# Designing a minibinder against a TetR family regulator

The target is a TetR family transcriptional regulator from Pseudomonadota: MVKNRTRKEETRRNMLDAASRGFRENGFAGVGVDGIAKAANATSGAFYAHFGSKDGAFRAALDLGLDEVIDGVPRFQRDYGDGWTDAFIEYYLGRAHRDDLACGCAMTSLSPEMTRADAQTRALYDRKMQTIATLIAKGLPQFGTQQQRAKAWAFLGILIGGLTMARALSDDSAIDDVSVAIKAAAAGLLKA

The starting binder has 64 residues: MKRLSYFIRYYLIELEKAVEAGDEKAVEKYRGFAIKALKEVGYDASEIEDPEELIKYYAKKLAE

Predicted starting complex, target first:
Amino acid sequence: MVKNRTRKEETRRNMLDAASRGFRENGFAGVGVDGIAKAANATSGAFYAHFGSKDGAFRAALDLGLDEVIDGVPRFQRDYGDGWTDAFIEYYLGRAHRDDLACGCAMTSLSPEMTRADAQTRALYDRKMQTIATLIAKGLPQFGTQQQRAKAWAFLGILIGGLTMARALSDDSAIDDVSVAIKAAAAGLLKA
Amino acid sequence: MKRLSYFIRYYLIELEKAVEAGDEKAVEKYRGFAIKALKEVGYDASEIEDPEELIKYYAKKLAE
């Protein structure tokens, strides 16, 4: 009984991990239920039992991915202190993150899918992104309260846009130009 | 047991750089970050003193 629940939980986690990578690499439309199930050594029936639908799996992958950011922002703030924004910029726009589409940040990979997502998924995105913006704003004591929130949204937009462009470009010189320019813009935004 | 996020993978990358550079202060810093991050997801790596062994352990957990 306990052993069976553990195997069922592992199967769900394996399918969620496969879905998370698949949606990041291929977009929502480019991922099939059968492919996710096969990658997790499960059946399509098991997939539907756990997630209900492809949209349900996408929502679960979005939830997991945005929770990683909700955990990650305070971690950077605790670990880097006053230097946390510079560290976050270097992490977000670094070559390692740029090259790791499958496991990279859900904000960049999944935000573009929201305009075609169902109402439940969009509501989840709204709540979690507002939480992330609030967490970032709390780490900007150099600004007044109203300005903190505006700065947090602008910071997110600059980083997401920068990573999106750096991944989309194929010319190494152009990629370097974008990375340098966007890092400078993000750092400049947050100077008092 | 939770999946390790990309934020935790960043610490592996920085720890590898610090070991390669021989930067003892950065090794101590990123070893501490990596141990703390692993503990938050249910892995106790505090007994792994050798940074190269910690890198192997961390990379193995990221691959799961």

The site on the target includes helical residues such as Glu68, Gly72, Arg75, Phe76, Asp79, Tyr80, Tyr91, Ala96 and His97, along with loops at the N-terminus and around Asp100 and Cys103. The binder meets it mainly with its first two helices. All structures and effects here are computed, not measured, and come from comparing how well predicted interfaces score.

## Round 1: Arg9 to Ala, Tyr11 to Gln

Q: In the binder's first helix, Arg9 grazes target Asp100 and Cys103, while Tyr11 lies against target Arg75 and hydrogen-bonds to Asp79. What happens with Ala at 9 and Gln at 11?

A: The pair is expected to hurt badly, and no reliable binding pose emerges. Losing the tyrosine's ring and hydroxyl is a plausible cause, but neither mutation is tested alone.

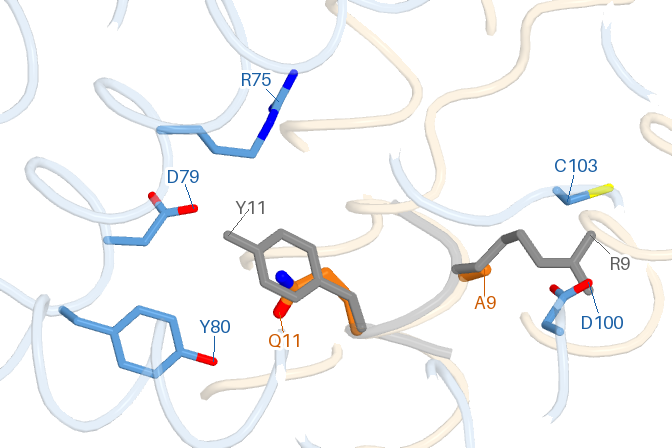
Arg9 to Ala and Tyr11 to Gln near target Arg75, Asp79, Asp100 and Cys103, with old side chains gray, new ones orange and target residues blue. Throughout, dashed lines are the polar contacts of just the one model drawn; the discussion ignores those that don't recur across predictions.

## Round 2: Phe7 to Asn, Ala37 to Lys

Q: Binder Phe7, in the first helix, nestles among target Glu68, Val69, Gly72, Phe76, Phe88 and Tyr91. Ala37, in the second, brushes target Arg75. How do Asn and Lys compare?

A: Together they are expected to help, and both are carried forward. Asn7 hydrogen-bonds to target Arg75 and Tyr91, and binder Ser5 gains a hydrogen bond to Glu68. These may offset the lost packing and the positive charge that Lys37 brings near Arg75.

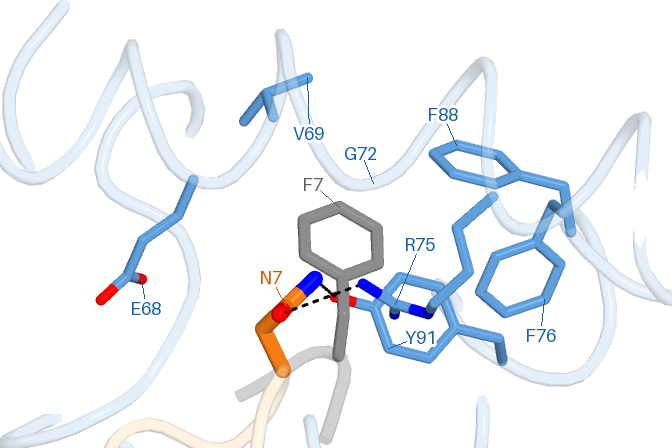
Phe7 to Asn among target Glu68, Gly72, Arg75, Phe76 and Tyr91.

## Round 3: Phe33 to Ile, Val41 to Leu

Q: On the binder's second helix, Phe33 rests on target Asp79 and Tyr80, and Val41 has no lasting contact. What do Ile33 and Leu41 do?

A: They are expected to hurt severely, leaving the binder's placement uncertain. Branched Ile may be a poor substitute for a flat ring against Tyr80, though Leu41 could also contribute.

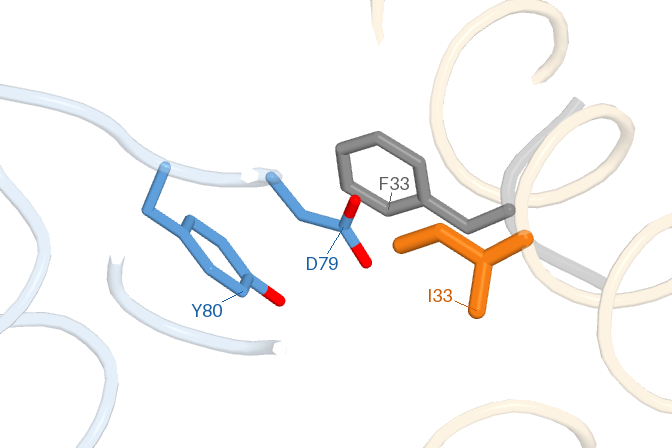
Phe33 to Ile beside target Asp79 and Tyr80.

## Round 4: Asn7 to Phe

Q: Binder Asn7 hydrogen-bonds to target Arg75 and Tyr91. What if Phe returns while Lys37 stays?

A: This is expected to hurt greatly, and the complex cannot be modelled with confidence. The starting design accommodates Phe7, so the trouble may lie in combining it with Lys37.

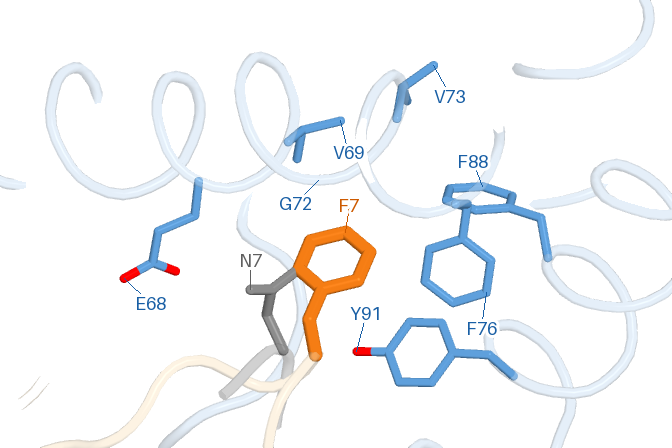
Asn7 to Phe among target Glu68, Val69, Phe76, Phe88 and Tyr91.

## Round 5: Glu40 to Asp

Q: Binder Glu40, late in the second helix, only skims target Arg75 and Arg78. Does a shorter acid matter?

A: Shortening it is expected to hurt a great deal, with no dependable pose. Such faint contacts do not explain so large an effect.

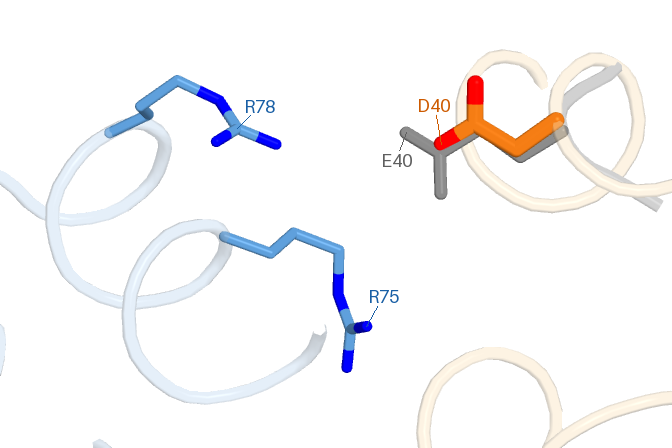
Glu40 to Asp near target Arg75 and Arg78.

## Round 6: Ile8 to Lys

Q: Ile8, in the binder's first helix, makes no consistent contact with the target. What does Lys do there?

A: Lys8 is expected to help and joins the best design so far. Its only notable neighbor on the target is the like-charged Arg13, so contacts do not explain the gain. Perhaps a flexible, polar side chain suits this edge of the interface.

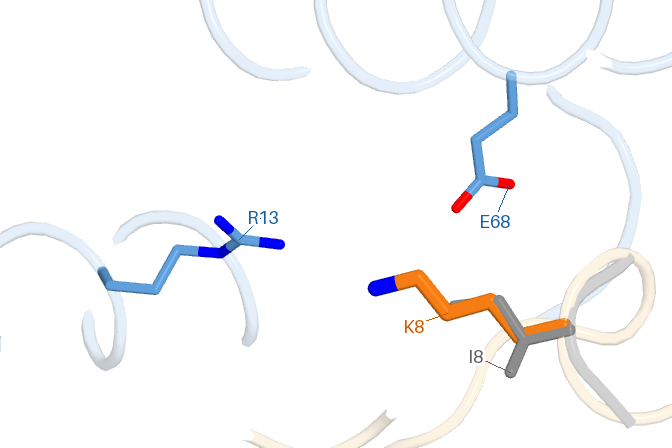
Ile8 to Lys near target Arg13 and Glu68.

## Round 7: Gly42 to Thr

Q: Binder Gly42 sits in the loop after the second helix, without a stable target contact. How does Thr fare?

A: It is expected to hurt, so Gly stays. Thr finds no partner either, and the backbone of binder Glu64 loses a hydrogen bond to target Arg5. The loop may need a conformation that glycine adopts more easily.

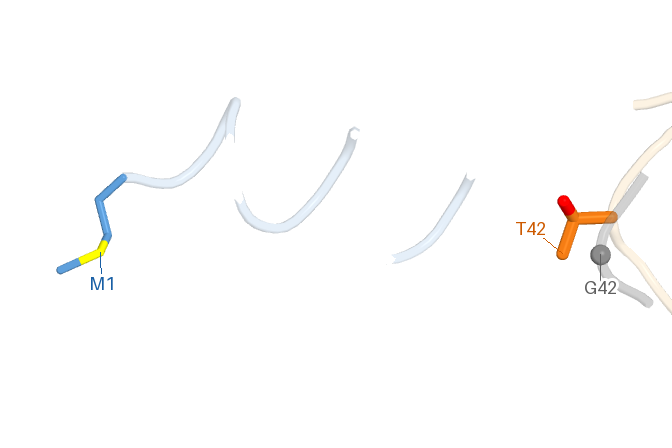
Gly42 to Thr near target Met1.

## Round 8: Asn7 to Phe, Lys37 to Gln

Q: Binder Asn7 now touches target Glu68 and hydrogen-bonds to Tyr91, while Lys37 presses against the like-charged target Arg75. What about Phe7 together with Gln37?

A: This combination is expected to help, and both mutations are kept. Phe7 packs against target Glu68, Gly72, Arg75 and Tyr91, and its backbone hydrogen-bonds to Arg75. Neutral Gln37 only grazes that arginine. Removing the repulsion may let the ring settle, but Lys8 is also new since round 4, so Gln37 cannot take sole credit.

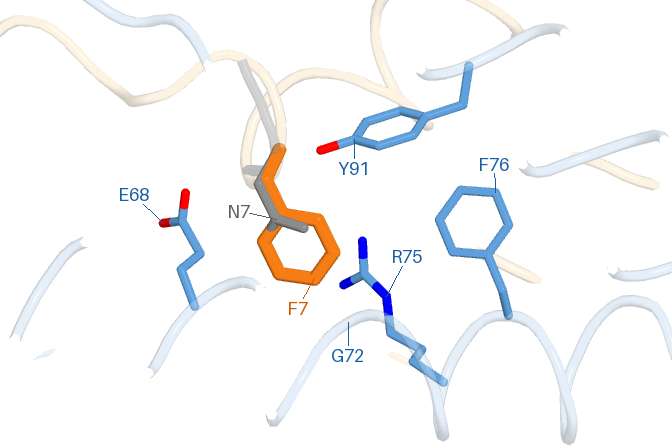
Asn7 to Phe among target Glu68, Gly72, Arg75, Phe76 and Tyr91.

## Round 9: Phe7 to Ile, Glu64 to Asn

Q: Binder Phe7 spans target Glu68, Gly72, Arg75 and Tyr91, and the C-terminal Glu64 brushes target Val2. What follows from Ile7 and Asn64?

A: The expectation is that they hurt, and neither is kept. Ile7 reaches only target Gly72 and Tyr91, Asn64 grazes Arg13, and binder Tyr6 loses its hydrogen bond to the Tyr91 backbone. Sparser packing at position 7 is a likely contributor.

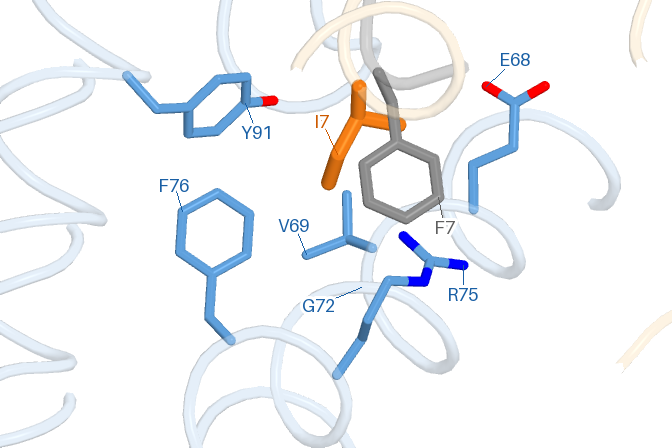
Phe7 to Ile among target Glu68, Gly72, Arg75 and Tyr91.

## Round 10: Glu40 to Asp

Q: In the best design so far, binder Glu40 has no persistent target contact. What does Asp do in this setting?

A: It is expected to hurt, and Glu remains. Asp40 forms a salt bridge with target Arg78, but binder Lys36 also comes close to that positive charge. Asp is less favorable in helices than Glu, which could account for both this round and round 5.

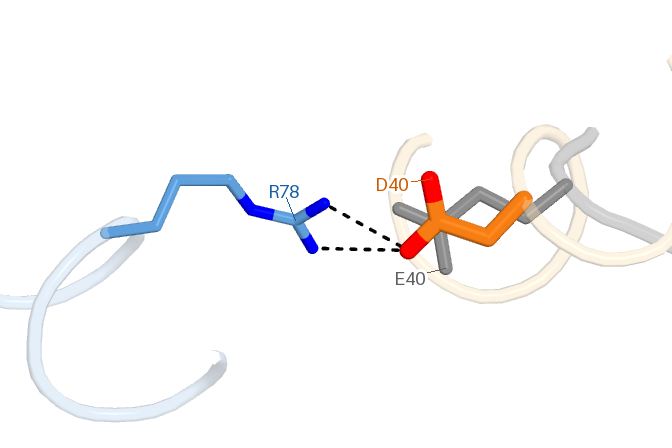
Glu40 to Asp beside target Arg78.

## Round 11: Lys2 to Tyr, Lys61 to Phe

Q: Binder Lys2, in the opening loop, lies near the like-charged target Arg5. Lys61, in the third helix, leans on target Met1. What if they become Tyr and Phe?

A: The two rings are expected to hurt and are dropped. Neither holds a target contact. Binder Phe7 shifts from target Arg75 toward Val69 and Phe76, and binder Tyr6 loses its bond to the Tyr91 backbone. That rearrangement may outweigh any relief from repulsion.

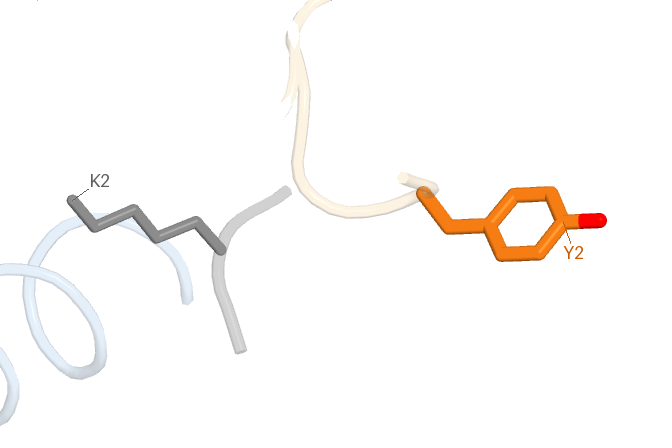
Lys2 to Tyr, with no target residue close enough to draw.

## Round 12: Phe7 to Tyr, Phe33 to Gln

Q: Binder Phe7 sits by target Gly72 and Tyr91, and Phe33 covers target Asp79 and Tyr80. What is the effect of Tyr7 with Gln33?

A: Expect them to hurt heavily, as no trustworthy pose is found. The added hydroxyl may not fit at 7, or the ring may be missed at 33; this round cannot separate the two.

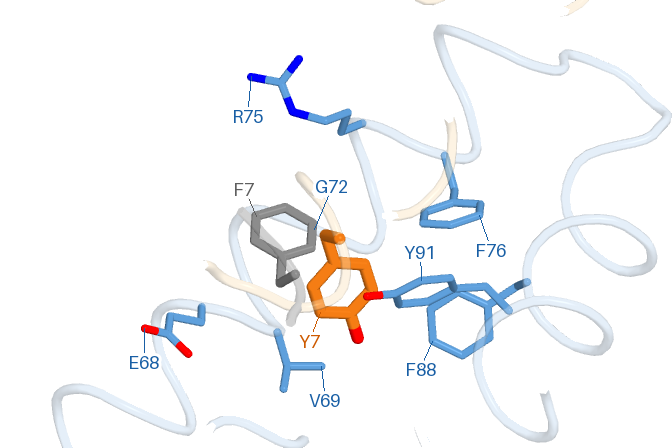
Phe7 to Tyr among target Glu68, Val69, Phe76, Phe88 and Tyr91.

## Round 13: Lys8 to Tyr

Q: Binder Lys8 sits near the positive charge of target Arg13. How does an uncharged Tyr compare?

A: Tyr is expected to hurt considerably, so Lys stays. The ring packs against target Glu68, but binder Phe7 loses its packing on Arg75, and binder Tyr11 its packing on Asp79. A rigid group here may nudge the helix out of position.

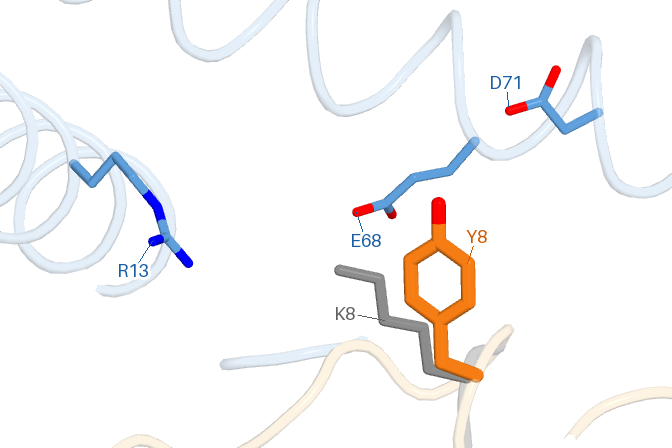
Lys8 to Tyr near target Arg13, Glu68 and Asp71.

## Round 14: Ser5 to Val, Phe7 to Trp

Q: Binder Ser5, just before the first helix, hydrogen-bonds to target Glu68, and Phe7 reaches from Glu68 to Tyr91. What do Val5 and Trp7 bring?

A: They are expected to hurt substantially and are set aside. Val5 touches target Glu68 but cannot replace the hydroxyl. Trp7 bonds to the Glu68 backbone and reaches Asp71, yet leaves Tyr91, whose bond to binder Tyr6 also disappears. The larger ring may not fit where Phe does, though Val5 could share the blame.

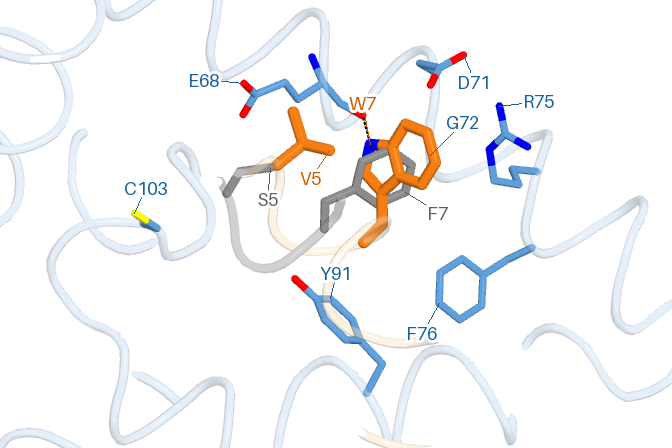
Ser5 to Val and Phe7 to Trp near target Glu68, Asp71, Arg75 and Tyr91.

## Round 15: Tyr6 to His, Gln37 to Lys

Q: In the first helix, binder Tyr6 packs against target Tyr91, Ala96 and His97, with hydrogen bonds to the backbones of Tyr91 and Cys103. Gln37 lightly touches target Arg75. What about His6 with Lys37?

A: Here the mutations are expected to hurt sharply, and neither is adopted. His6 keeps the same packing partners but bonds to the backbone of target His97 instead of Tyr91. Lys37 again puts positive charge by Arg75, and binder Ser5 loses its bond to Glu68. Either the shorter ring or the repulsion could be responsible.

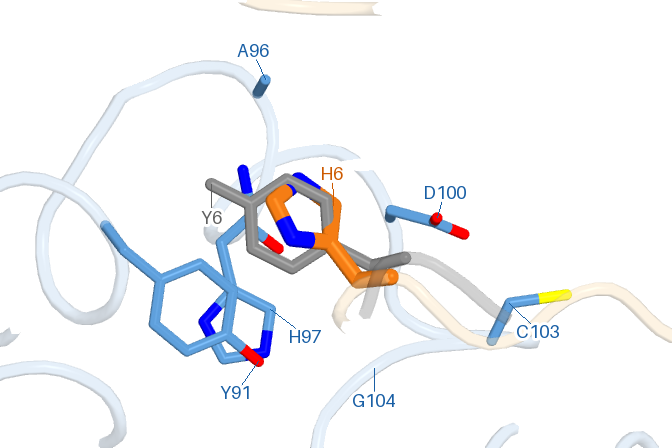
Tyr6 to His among target Tyr91, Ala96, His97 and Cys103.

## Round 16: Phe33 to Tyr

Q: Binder Phe33 lies against target Asp79 and Tyr80. What does adding a hydroxyl do?

A: Even this small addition is expected to hurt a lot. Tyr33 keeps the packing and gains a hydrogen bond to the target Asp79 backbone, so the contacts do not explain the loss.

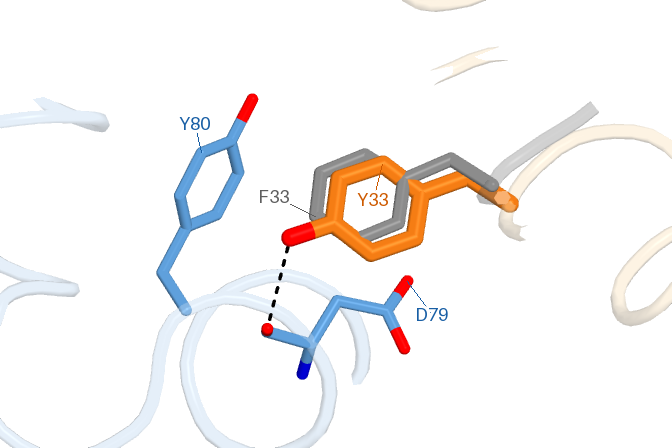
Phe33 to Tyr beside target Asp79 and Tyr80.

## The final design

The best design overall comes from round 8: MKRLSYFKRYYLIELEKAVEAGDEKAVEKYRGFAIKQLKEVGYDASEIEDPEELIKYYAKKLAE

It differs from the start only by Ile8 to Lys and Ala37 to Gln, since position 7 returns to Phe. Its interface is predicted with confidence and is expected to be far better than the starting one.

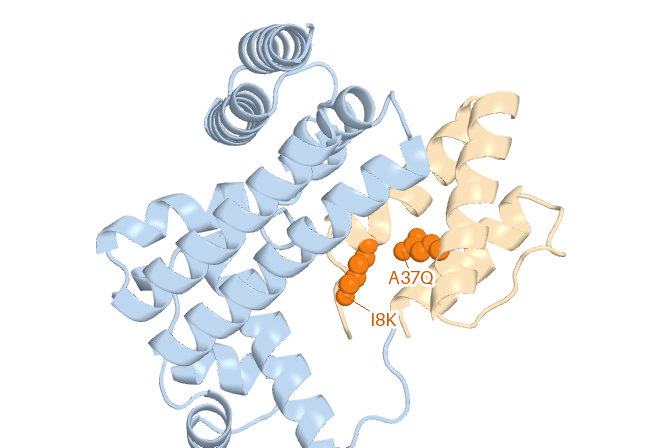
The final complex, with the target pale blue, the binder pale orange and the changed side chains as orange spheres.

## What this target wants

The predictions favor an aromatic face on the binder's first helix: Tyr6 against target Tyr91, Ala96 and His97, Phe7 over Gly72 and Arg75, Tyr10 against Phe76 and Tyr91, and Tyr11 bonded to Asp79. On the second helix, Tyr30 and Phe33 meet target Tyr80, and every design replacing Phe33 fares much worse. Polar contacts frame these rings, with binder Ser5 pairing with target Glu68, Arg3 and Arg9 with Asp100, and Lys36 with Asp79.

At the binder's edges, the predictions favor Lys at 8, Glu at 40, Gly at 42 and, alongside Phe7, neutral Gln at 37. They disfavor Tyr at 8 and designs with Ile, Tyr or Trp at 7, although those substitutions at 7 are only tested with other mutations. An extra hydrogen bond or salt bridge does not guarantee better predicted binding, and a mutation's effect can depend on the residues around it.